# Designing a minibinder for a Burkholderiaceae methyltransferase domain-containing protein

Target, a methyltransferase domain-containing protein: MSLNFFKQWLRGPATVGAVAPSSRCLADAMADGVEAFEAIVEVGAGTGVVTDSLVRRHPSARLIVFELGDQLATELRGRFPQAHVVGGAFHANASVLQDLPAKTIIVSGLPFRSLSSDVVEPTVAAFAELLYADRARRLVQFTYQPRVPFTAPVGLCWHRIKTVWLNAPPANVWHLSSKTNWQGSDAAELGASA

Starting binder and first lead: QHFDDALLNLTDEQLDATLEYAYEFANDDDDDDDEYVVSDDDREADAIARLVFEVLKAAREHLDPGDFKEFARVLIKLLAEMDVDRDRRRRQ

Predicted complex (target, then binder):
Amino acid sequence: MSLNFFKQWLRGPATVGAVAPSSRCLADAMADGVEAFEAIVEVGAGTGVVTDSLVRRHPSARLIVFELGDQLATELRGRFPQAHVVGGAFHANASVLQDLPAKTIIVSGLPFRSLSSDVVEPTVAAFAELLYADRARRLVQFTYQPRVPFTAPVGLCWHRIKTVWLNAPPANVWHLSSKTNWQGSDAAELGASA
Amino acid sequence: QHFDDALLNLTDEQLDATLEYAYEFANDDDDDDDEYVVSDDDREADAIARLVFEVLKAAREHLDPGDFKEFARVLIKLLAEMDVDRDRRRRQ
């Protein structure tokens, strides 16, 4: 996948043929429940629509943001001075994630359907490593398809928290966490069980 | 009023993308249940969406493309409105 295609995908639907309708509804659904966590790691922040929902929902969180595009990363730093913005691909820069608290949530806007396998595989491995480090951790990801973002790594399980029908196309919000989390509704408790 | 005015004025591009989602949704309802868990509230919304998409499949067979797109636009807006209202109540 070219860098320009990835940057265009993150900027909006008109540039990649995809539809990103009411992105506020999706962003709010992605941010639901983040106040239960001490740290937020956002991957693929793009223009910062989800980032804005994260900050509004949990303004005191330790916020680390990954954005591949240099211009987008610069804009994010200006808009969100409280965030530690890492310019570059997540899979290549995940080693900067040190001393994360047990209660860390990863929020990903990466378009896994559009990414090549040489990006997908190391990204999934990095997500899995973060999630294996503590059962309290969780990954939040959306898809425009009624299918999981990627096959769950061993010991982890996907939960579909909700479909955002006010999107065109509709978007599914997924949580990935440990199978042995008998509170597999922890993310769902914050978003779905209310 | 009682609803946010959340209905979308779908462009043709947005409608086509939503119909593509609906097509995949209708064809993917049985084999992936084993790979993930669905929340109870989302499962109820799934049932409603499935009925709407079955109506759209039938309508596609009987309407010319222009009439079908207008019909589909109305049903999708209604589904989104119902989902917003249900979601607002759930957050209470």
């Amino acid at each position: 996948m070219s860098l320009n295609f990835f940057k265009q995908w993150l900027r909006g639907p008109a540039t990649v043929g995809a539809v990103a309708p009411s992105s506020r509804c999706l962003a709010d659904a992605m941010a639901d429940g983040v106040e239960a966590f001490e740290a937020i790691v956002e991957v693929g922040a793009g223009t910062g629509v989800v980032t804005d929902s994260l900050v509004r929902r949990h303004p005191s969180a330790r916020l680390i943001v990954f954005e591949l595009g240099d211009q987008l990363a610069t804009e994010l730093r200006g808009r969100f001075p409280q965030a530690h913005v890492v310019g570059g691909a997540f899979h290549a820069n995940a080693s900067v994630l040190q001393d994360l608290p047990a209660k860390t949530i990863i929020v990903s806007g990466l378009p896994f359907r559009s990414l090549s396998s040489d990006v997908v595989e190391p990204t999934v491995a990095a997500f899995a490593e973060l999630l294996y480090a503590d059962r309290a951790r969780r990954l939040v990801q959306f898809t425009y398809q009624p299918r999981v973002p990627f096959t769950a790594p061993v010991g982890l399980c996907w939960h579909r928290i909700k479909t955002v029908w006010l999107n065109a196309p509709p978007a599914n919000v997924w949580h990935l966490s440990s199978k042995t989390n008998w509170q597999g509704s922890d993310a769902a408790e914050l978003g779905a069980s209310a | 009023q009682h609803f946010d005015d959340a209905l979308l004025n779908l462009t043709d591009e947005q409608l086509d993308a939503t119909l593509e989602y609906a097509y995949e949704f209708a064809n993917d309802d049985d084999d992936d249940d084993d790979e993930y868990v669905v929340s109870d509230d989302d499962r109820e919304a799934d049932a409603i969406a499935r009925l709407v998409f079955e109506v759209l499949k039938a309508a596609r067979e009987h309407l010319d493309p222009g009439d079908f797109k207008e019909f589909a636009r109305v049903l999708i807006k209604l589904l989104a409105e119902m989902d917003v209202d249900r979601d607002r109540r759930r957050r209470q």

Every effect rests on a computer model's judgment of the interface, so structures and outcomes alike are computed, not measured.

## Helix 1, the long loop and helix 3

Q: Binder Gln14, Ala17 and Phe53 rest on target Ala168, Pro169 and Trp165, respectively. After Q14R+A17V+F53Y, how well is the design predicted to bind?

A: Probably less well than before. No reliable pose emerges. The larger side chains may crowd these contacts, though none can be singled out.

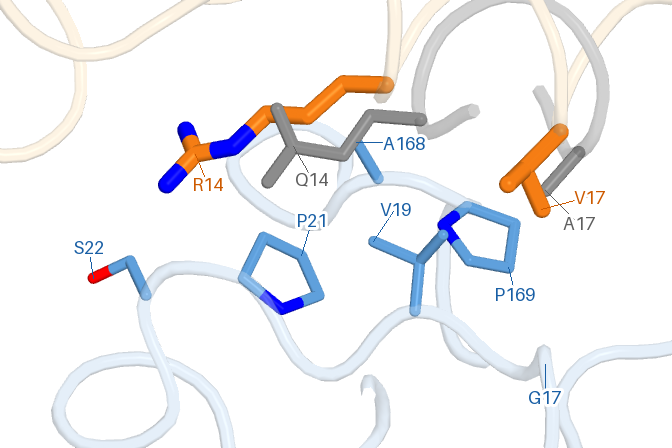
Q14R and A17V overlaid on the earlier pose near target Ala168 and Pro169, with old side chains gray, new ones orange and target residues blue. Each close-up shows one of several predicted models, with close polar atoms joined by dashes; the discussion ignores those that don't recur across predictions.

Q: Binder Asp32 grazes target Arg147, Tyr36 lies against target Val148, Trp158 and Trp174, and Arg90 sits near target Lys162. Does D32N+Y36R+R90Y bind more or less avidly?

A: Much less avidly, the model suggests, and its placement is uncertain. Swapping an aromatic ring for a charge on that hydrophobic patch is one plausible cause.

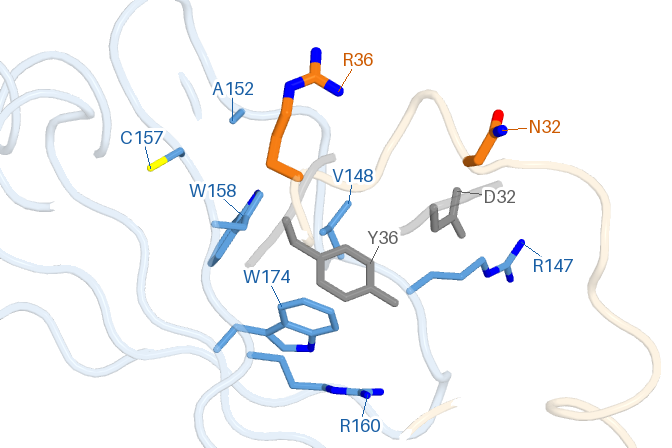
Y36R and D32N with target Arg147, Val148, Trp158 and Trp174.

Q: Binder Arg91 lies near another positive charge, target Arg57. Is R91D a predicted improvement over the current lead?

A: No, it's on par. The pose moves and Asp91 finds no lasting partner, so that repulsion probably costs little.

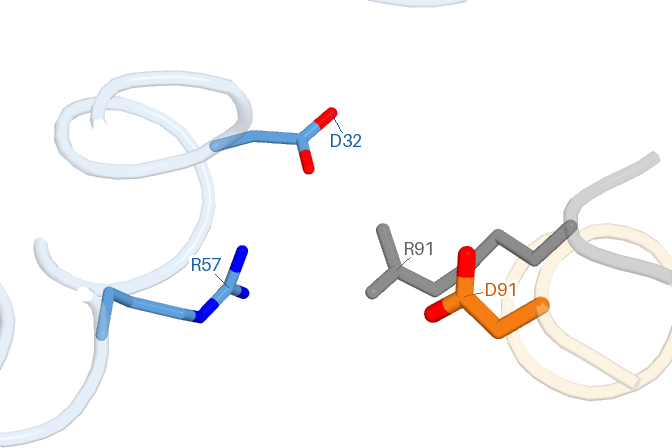
R91D with target Asp32 and Arg57.

Q: Binder Asp28 and Asp87 form salt bridges with target Arg147 and Lys162, while Val38 leans on target Arg160. How well does D28Y+V38F+D87E bind?

A: Far less well, by prediction. Without a dependable pose, added bulk cannot be separated from disturbed charge pairs as the cause.

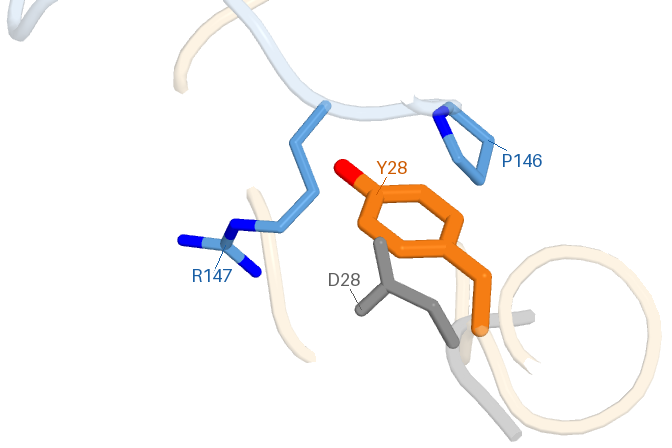
D28Y with target Pro146 and Arg147.

## Helix 1 and the target's strand

Q: Binder Glu13 has no steady contact, Gln14 meets target Ala168, and Val37 touches target His159 while hydrogen-bonding to target Trp158 and Arg160, backbone to backbone. Does E13R+Q14E+V37A bind more or less avidly?

A: Apparently neither; predicted binding looks unchanged. Glu14 and Ala37 keep those contacts, as expected for backbone bonds, which need no particular side chain.

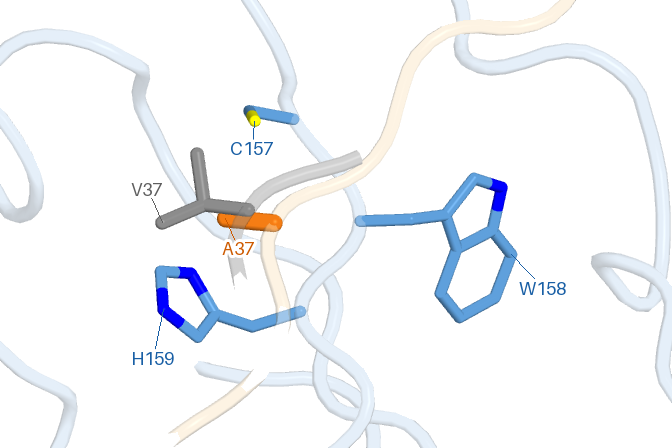
V37A with target Cys157, Trp158 and His159.

Q: Is Q14L, which changes only the binder glutamine against target Ala168, an improvement?

A: No, it's a large predicted step backward, with no trustworthy pose. Since glutamate is tolerated, this spot may prefer a slender polar side chain, though the contacts don't show why.

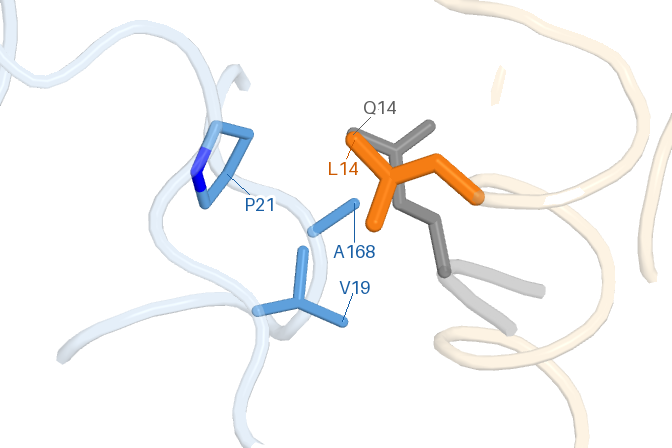
Q14L overlaid on the earlier pose near target Val19, Pro21 and Ala168.

Q: Binder Tyr21 nestles among target Tyr144, Gln145, Pro146, Trp165 and Pro170 and hydrogen-bonds to target Asn172. Binder Glu24 touches target Pro146, and Val37 pairs with the target's strand. How well does Y21R+E24D+V37S bind?

A: Less well, the model predicts, without settling on a pose. Losing the well-surrounded ring is a likely contributor.

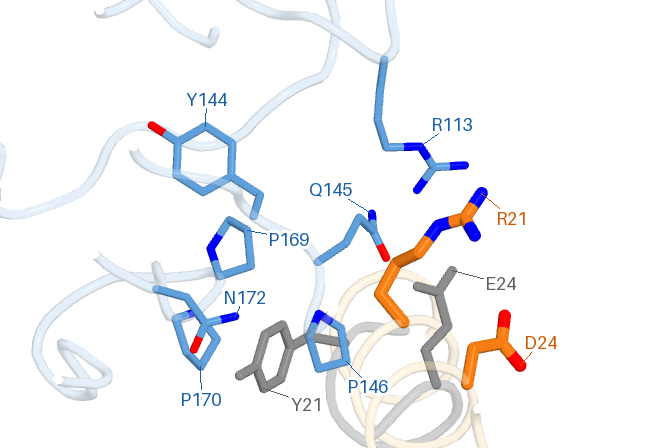
Y21R and E24D overlaid on the earlier pose near target Tyr144, Pro146 and Asn172.

Q: Binder Phe25 covers target Pro146, while Asp87 attracts target Lys162 and Arg90 opposes it. Does F25P+D87E+R90Y bind more or less avidly?

A: Less avidly, it seems, and no convincing pose is computed. Proline may disrupt helix 1, although both other mutations also appear in earlier setbacks.

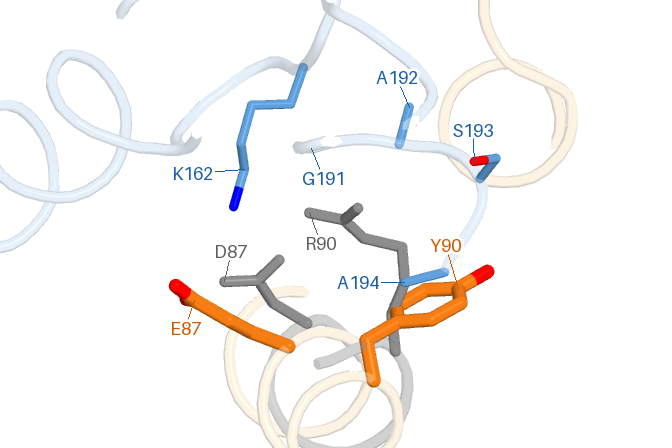
D87E and R90Y overlaid on the earlier pose near target Lys162.

## Around target Trp165 and Arg160

Q: Binder Ala45, in helix 2, only brushes target Trp165. Is A45M an improvement?

A: Yes, a large predicted improvement, and it becomes the current lead. Met45 still only brushes the ring, while binder Asp34 gains a hydrogen bond to target Thr151. The contacts hardly explain the gain; methionine may steady the binder's own packing.

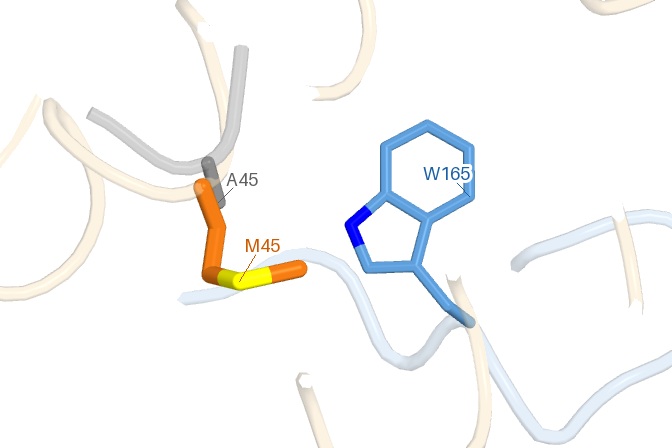
A45M with target Trp165.

Q: Binder Asp4 has no regular partner, Gln14 touches target Ala168, and Asp34 contacts target Val148 and Thr151. How well does D4V+Q14Y+D34I bind?

A: Probably far less well, according to the model. Ile34 cannot keep the Thr151 hydrogen bond, Tyr14 merely skims target Trp165 and Asn167, and binder Ala17 and Tyr21 lose contacts as the pose shifts. Bulk at position 14 may displace helix 1.

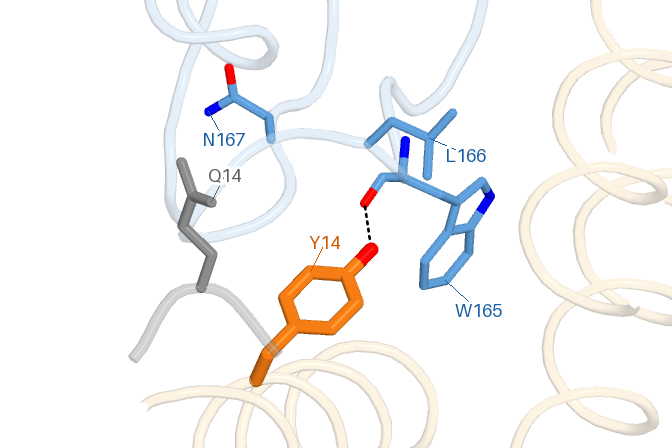
Q14Y with target Trp165, Leu166 and Asn167, the old binder overlaid on the new pose.

Q: Binder Phe3 makes no steady contact, and Val37 lies along the target's strand. Binder Asp42 forms a salt bridge with target Arg160, touches Ile161 and Lys162, and hydrogen-bonds to the Thr163 backbone. Does F3Y+V37D+D42E bind more or less avidly?

A: More avidly, the prediction says, and this becomes the current lead. Asp37 keeps the backbone pairing, hydrogen-bonds to target His159 and touches target Trp182. Glu42 retains the salt bridge. The additions may outweigh the hydrogen bonds that binder Ser39 loses.

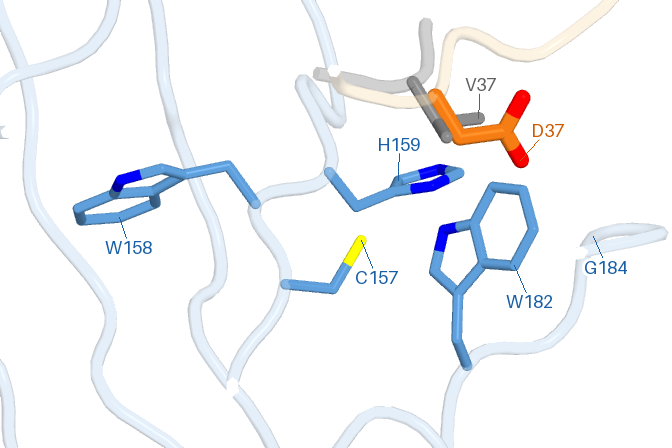
V37D with target Trp158, His159 and Trp182.

Q: In the current lead, binder Ala22, Tyr23 and Asp28 all lack steady target contacts. Is A22L+Y23E+D28M an improvement?

A: Yes, a predicted improvement, and all three mutations carry forward. Leu22 reaches target Trp165, which binder Phe53 leaves, and Met28 meets target Pro146. Glu23 has no partner. Covering those rings with hydrophobic side chains plausibly helps.

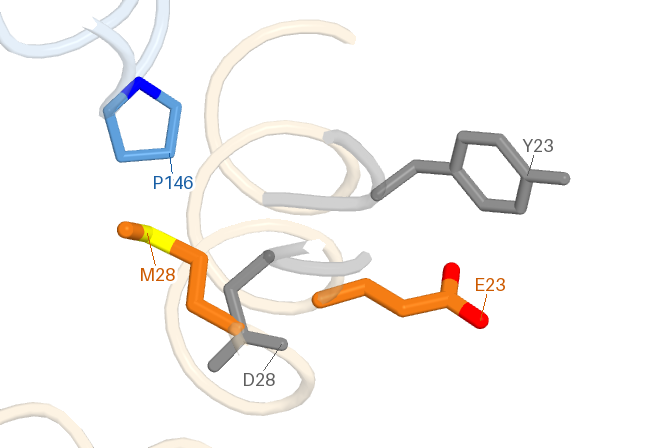
D28M and Y23E with target Pro146.

Q: Binder Ala49 sits against target Trp165. After A49R, how well does the design bind?

A: Much less well, by prediction. Arg49 still touches the tryptophan but brings positive charge close to target Arg160, and the pose changes. Repulsion and crowding are both likely.

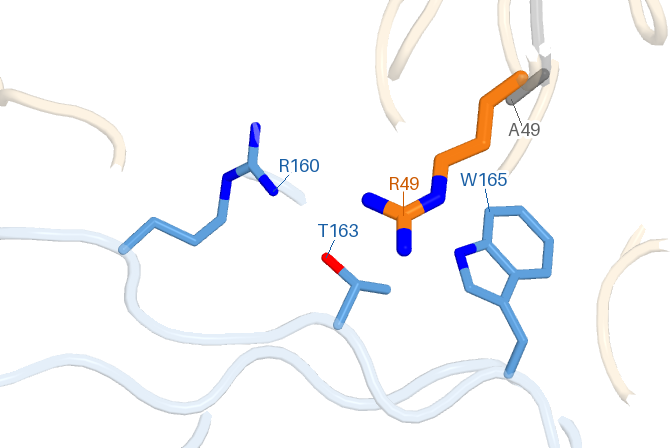
A49R with target Arg160, Thr163 and Trp165.

Q: Binder Tyr3 now touches target Leu166, Asp46 forms a salt bridge with target Arg160, and Leu79 rests on target Trp165. Does Y3K+D46I+L79Y bind more or less avidly?

A: Far less avidly, the model suggests. Lys3 and Tyr79 keep those neighbors in a shifted pose, but Ile46 makes no steady contact. The missing salt bridge may account for part of the drop.

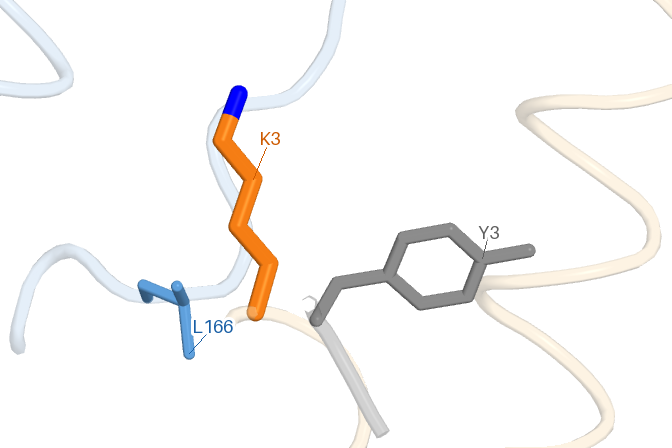
Y3K with target Leu166, the old binder overlaid on the new pose.

## The binder's loops and neighboring helices

Q: Binder Asp5 and Leu8 have no lasting target contacts, and Phe25 lies on target Pro146. Is D5V+L8F+F25L an improvement?

A: Yes, binding is predicted to improve, making this the current lead. Val5 and Phe8 meet target Leu166, Phe8 also reaches Asn167 and Ala168, and Leu25 stays on Pro146. Binder Tyr3 gains a hydrogen bond to target Asp28. Together these may anchor the N-terminus better, despite lost contacts with target Val19.

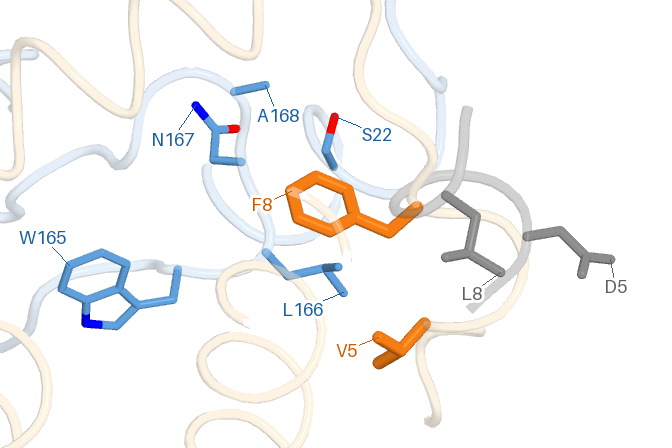
L8F and D5V with target Leu166, Asn167 and Ala168, the old binder overlaid on the new pose.

Q: Binder Glu35 skims target Val148 and Trp158, Asp40 has no steady partner, and Ala49 touches target Trp165. How well does E35P+D40P+A49G bind?

A: Probably about as well as before, in the model. Gly49 only grazes Trp165, but binder Leu25 now reaches it, perhaps compensating. Neither proline makes a firm contact.

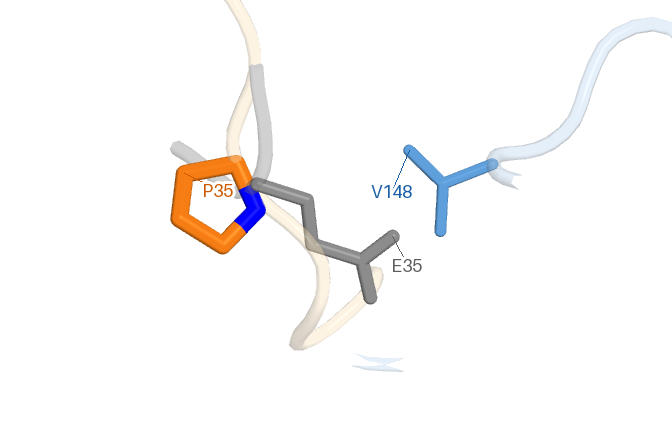
E35P with target Val148.

Q: Binder Gln1 lightly touches target Arg24, Asp28 and Arg56, Glu35 skims target Val148 and Trp158, and Arg60 has no steady contact. Does Q1D+E35P+R60K bind more or less avidly?

A: Apparently neither; computed binding looks unchanged, although the pose moves. The new side chains at most brush the target, suggesting these positions are peripheral.

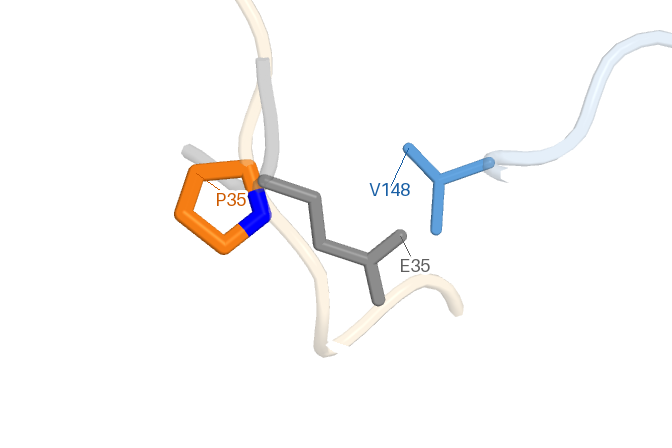
E35P beside target Val148.

Q: Binder Tyr21 still sits between target Pro146, Trp165 and Pro170. Binder Glu24 touches target Gln145 and Pro146 and forms a salt bridge with Arg147, while binder Arg43 has no partner. Is Y21R+E24A+R43K an improvement?

A: No, it's a large predicted step backward. In an altered pose, Arg21 hydrogen-bonds to the backbone of target Tyr144 and Pro170 but loses Trp165 and Asn172, and Ala24 gives up the salt bridge. Both Y21R designs decline, hinting that the ring matters, though neither isolates it.

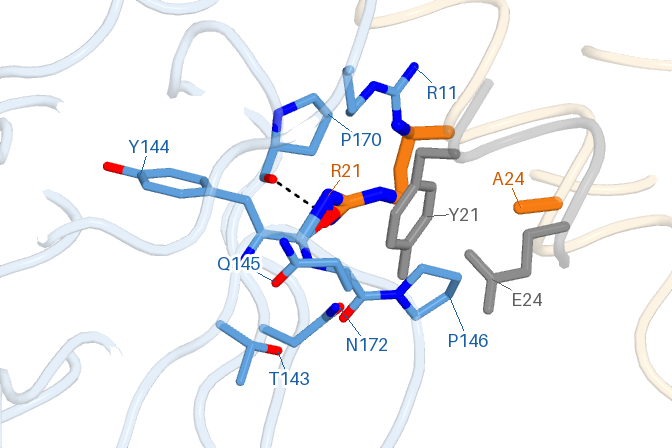
Y21R and E24A with target Tyr144, Pro146, Pro170 and Asn172.

## The whole interface

The best design carries A45M, F3Y+V37D+D42E, A22L+Y23E+D28M and D5V+L8F+F25L. Its interface is modelled confidently, and it is predicted to bind far better than the start.

Final binder: QHYDVALFNLTDEQLDATLEYLEELANMDDDDDDEYDVSDDEREMDAIARLVFEVLKAAREHLDPGDFKEFARVLIKLLAEMDVDRDRRRRQ

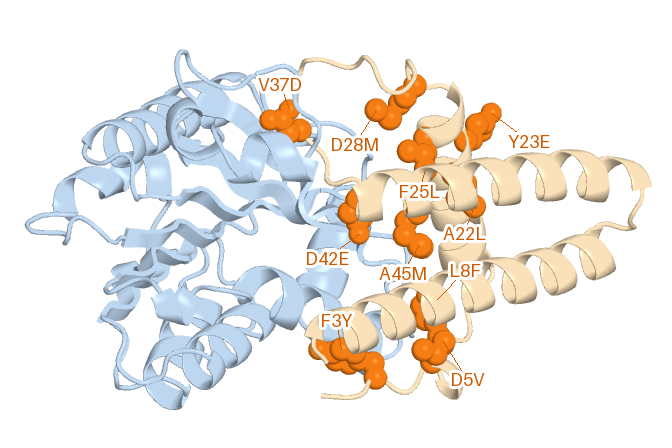
The final complex, target pale blue and binder pale orange, with side chains that differ from the start as orange spheres.

The predictions favor hydrophobic cover for target Trp165 from binder Leu22, Met45, Leu79 and a small residue at 49. They also favor nonpolar contact with target Pro146 from binder positions 25 and 28, and with target Leu166 from positions 3, 5 and 8. Binder Tyr21 and Tyr36 appear to be aromatic anchors, while position 37 pairs with the target's strand through its backbone.

Acidic side chains suit the target's positive charges: binder 42 and 46 for Arg160, 83 and 87 for Lys162, and 24 for Arg147.

The clearest things to avoid, each tested alone, are leucine at binder position 14 and arginine at 49. Combined mutations also caution against replacing either tyrosine anchor or removing the acids at 24 and 46.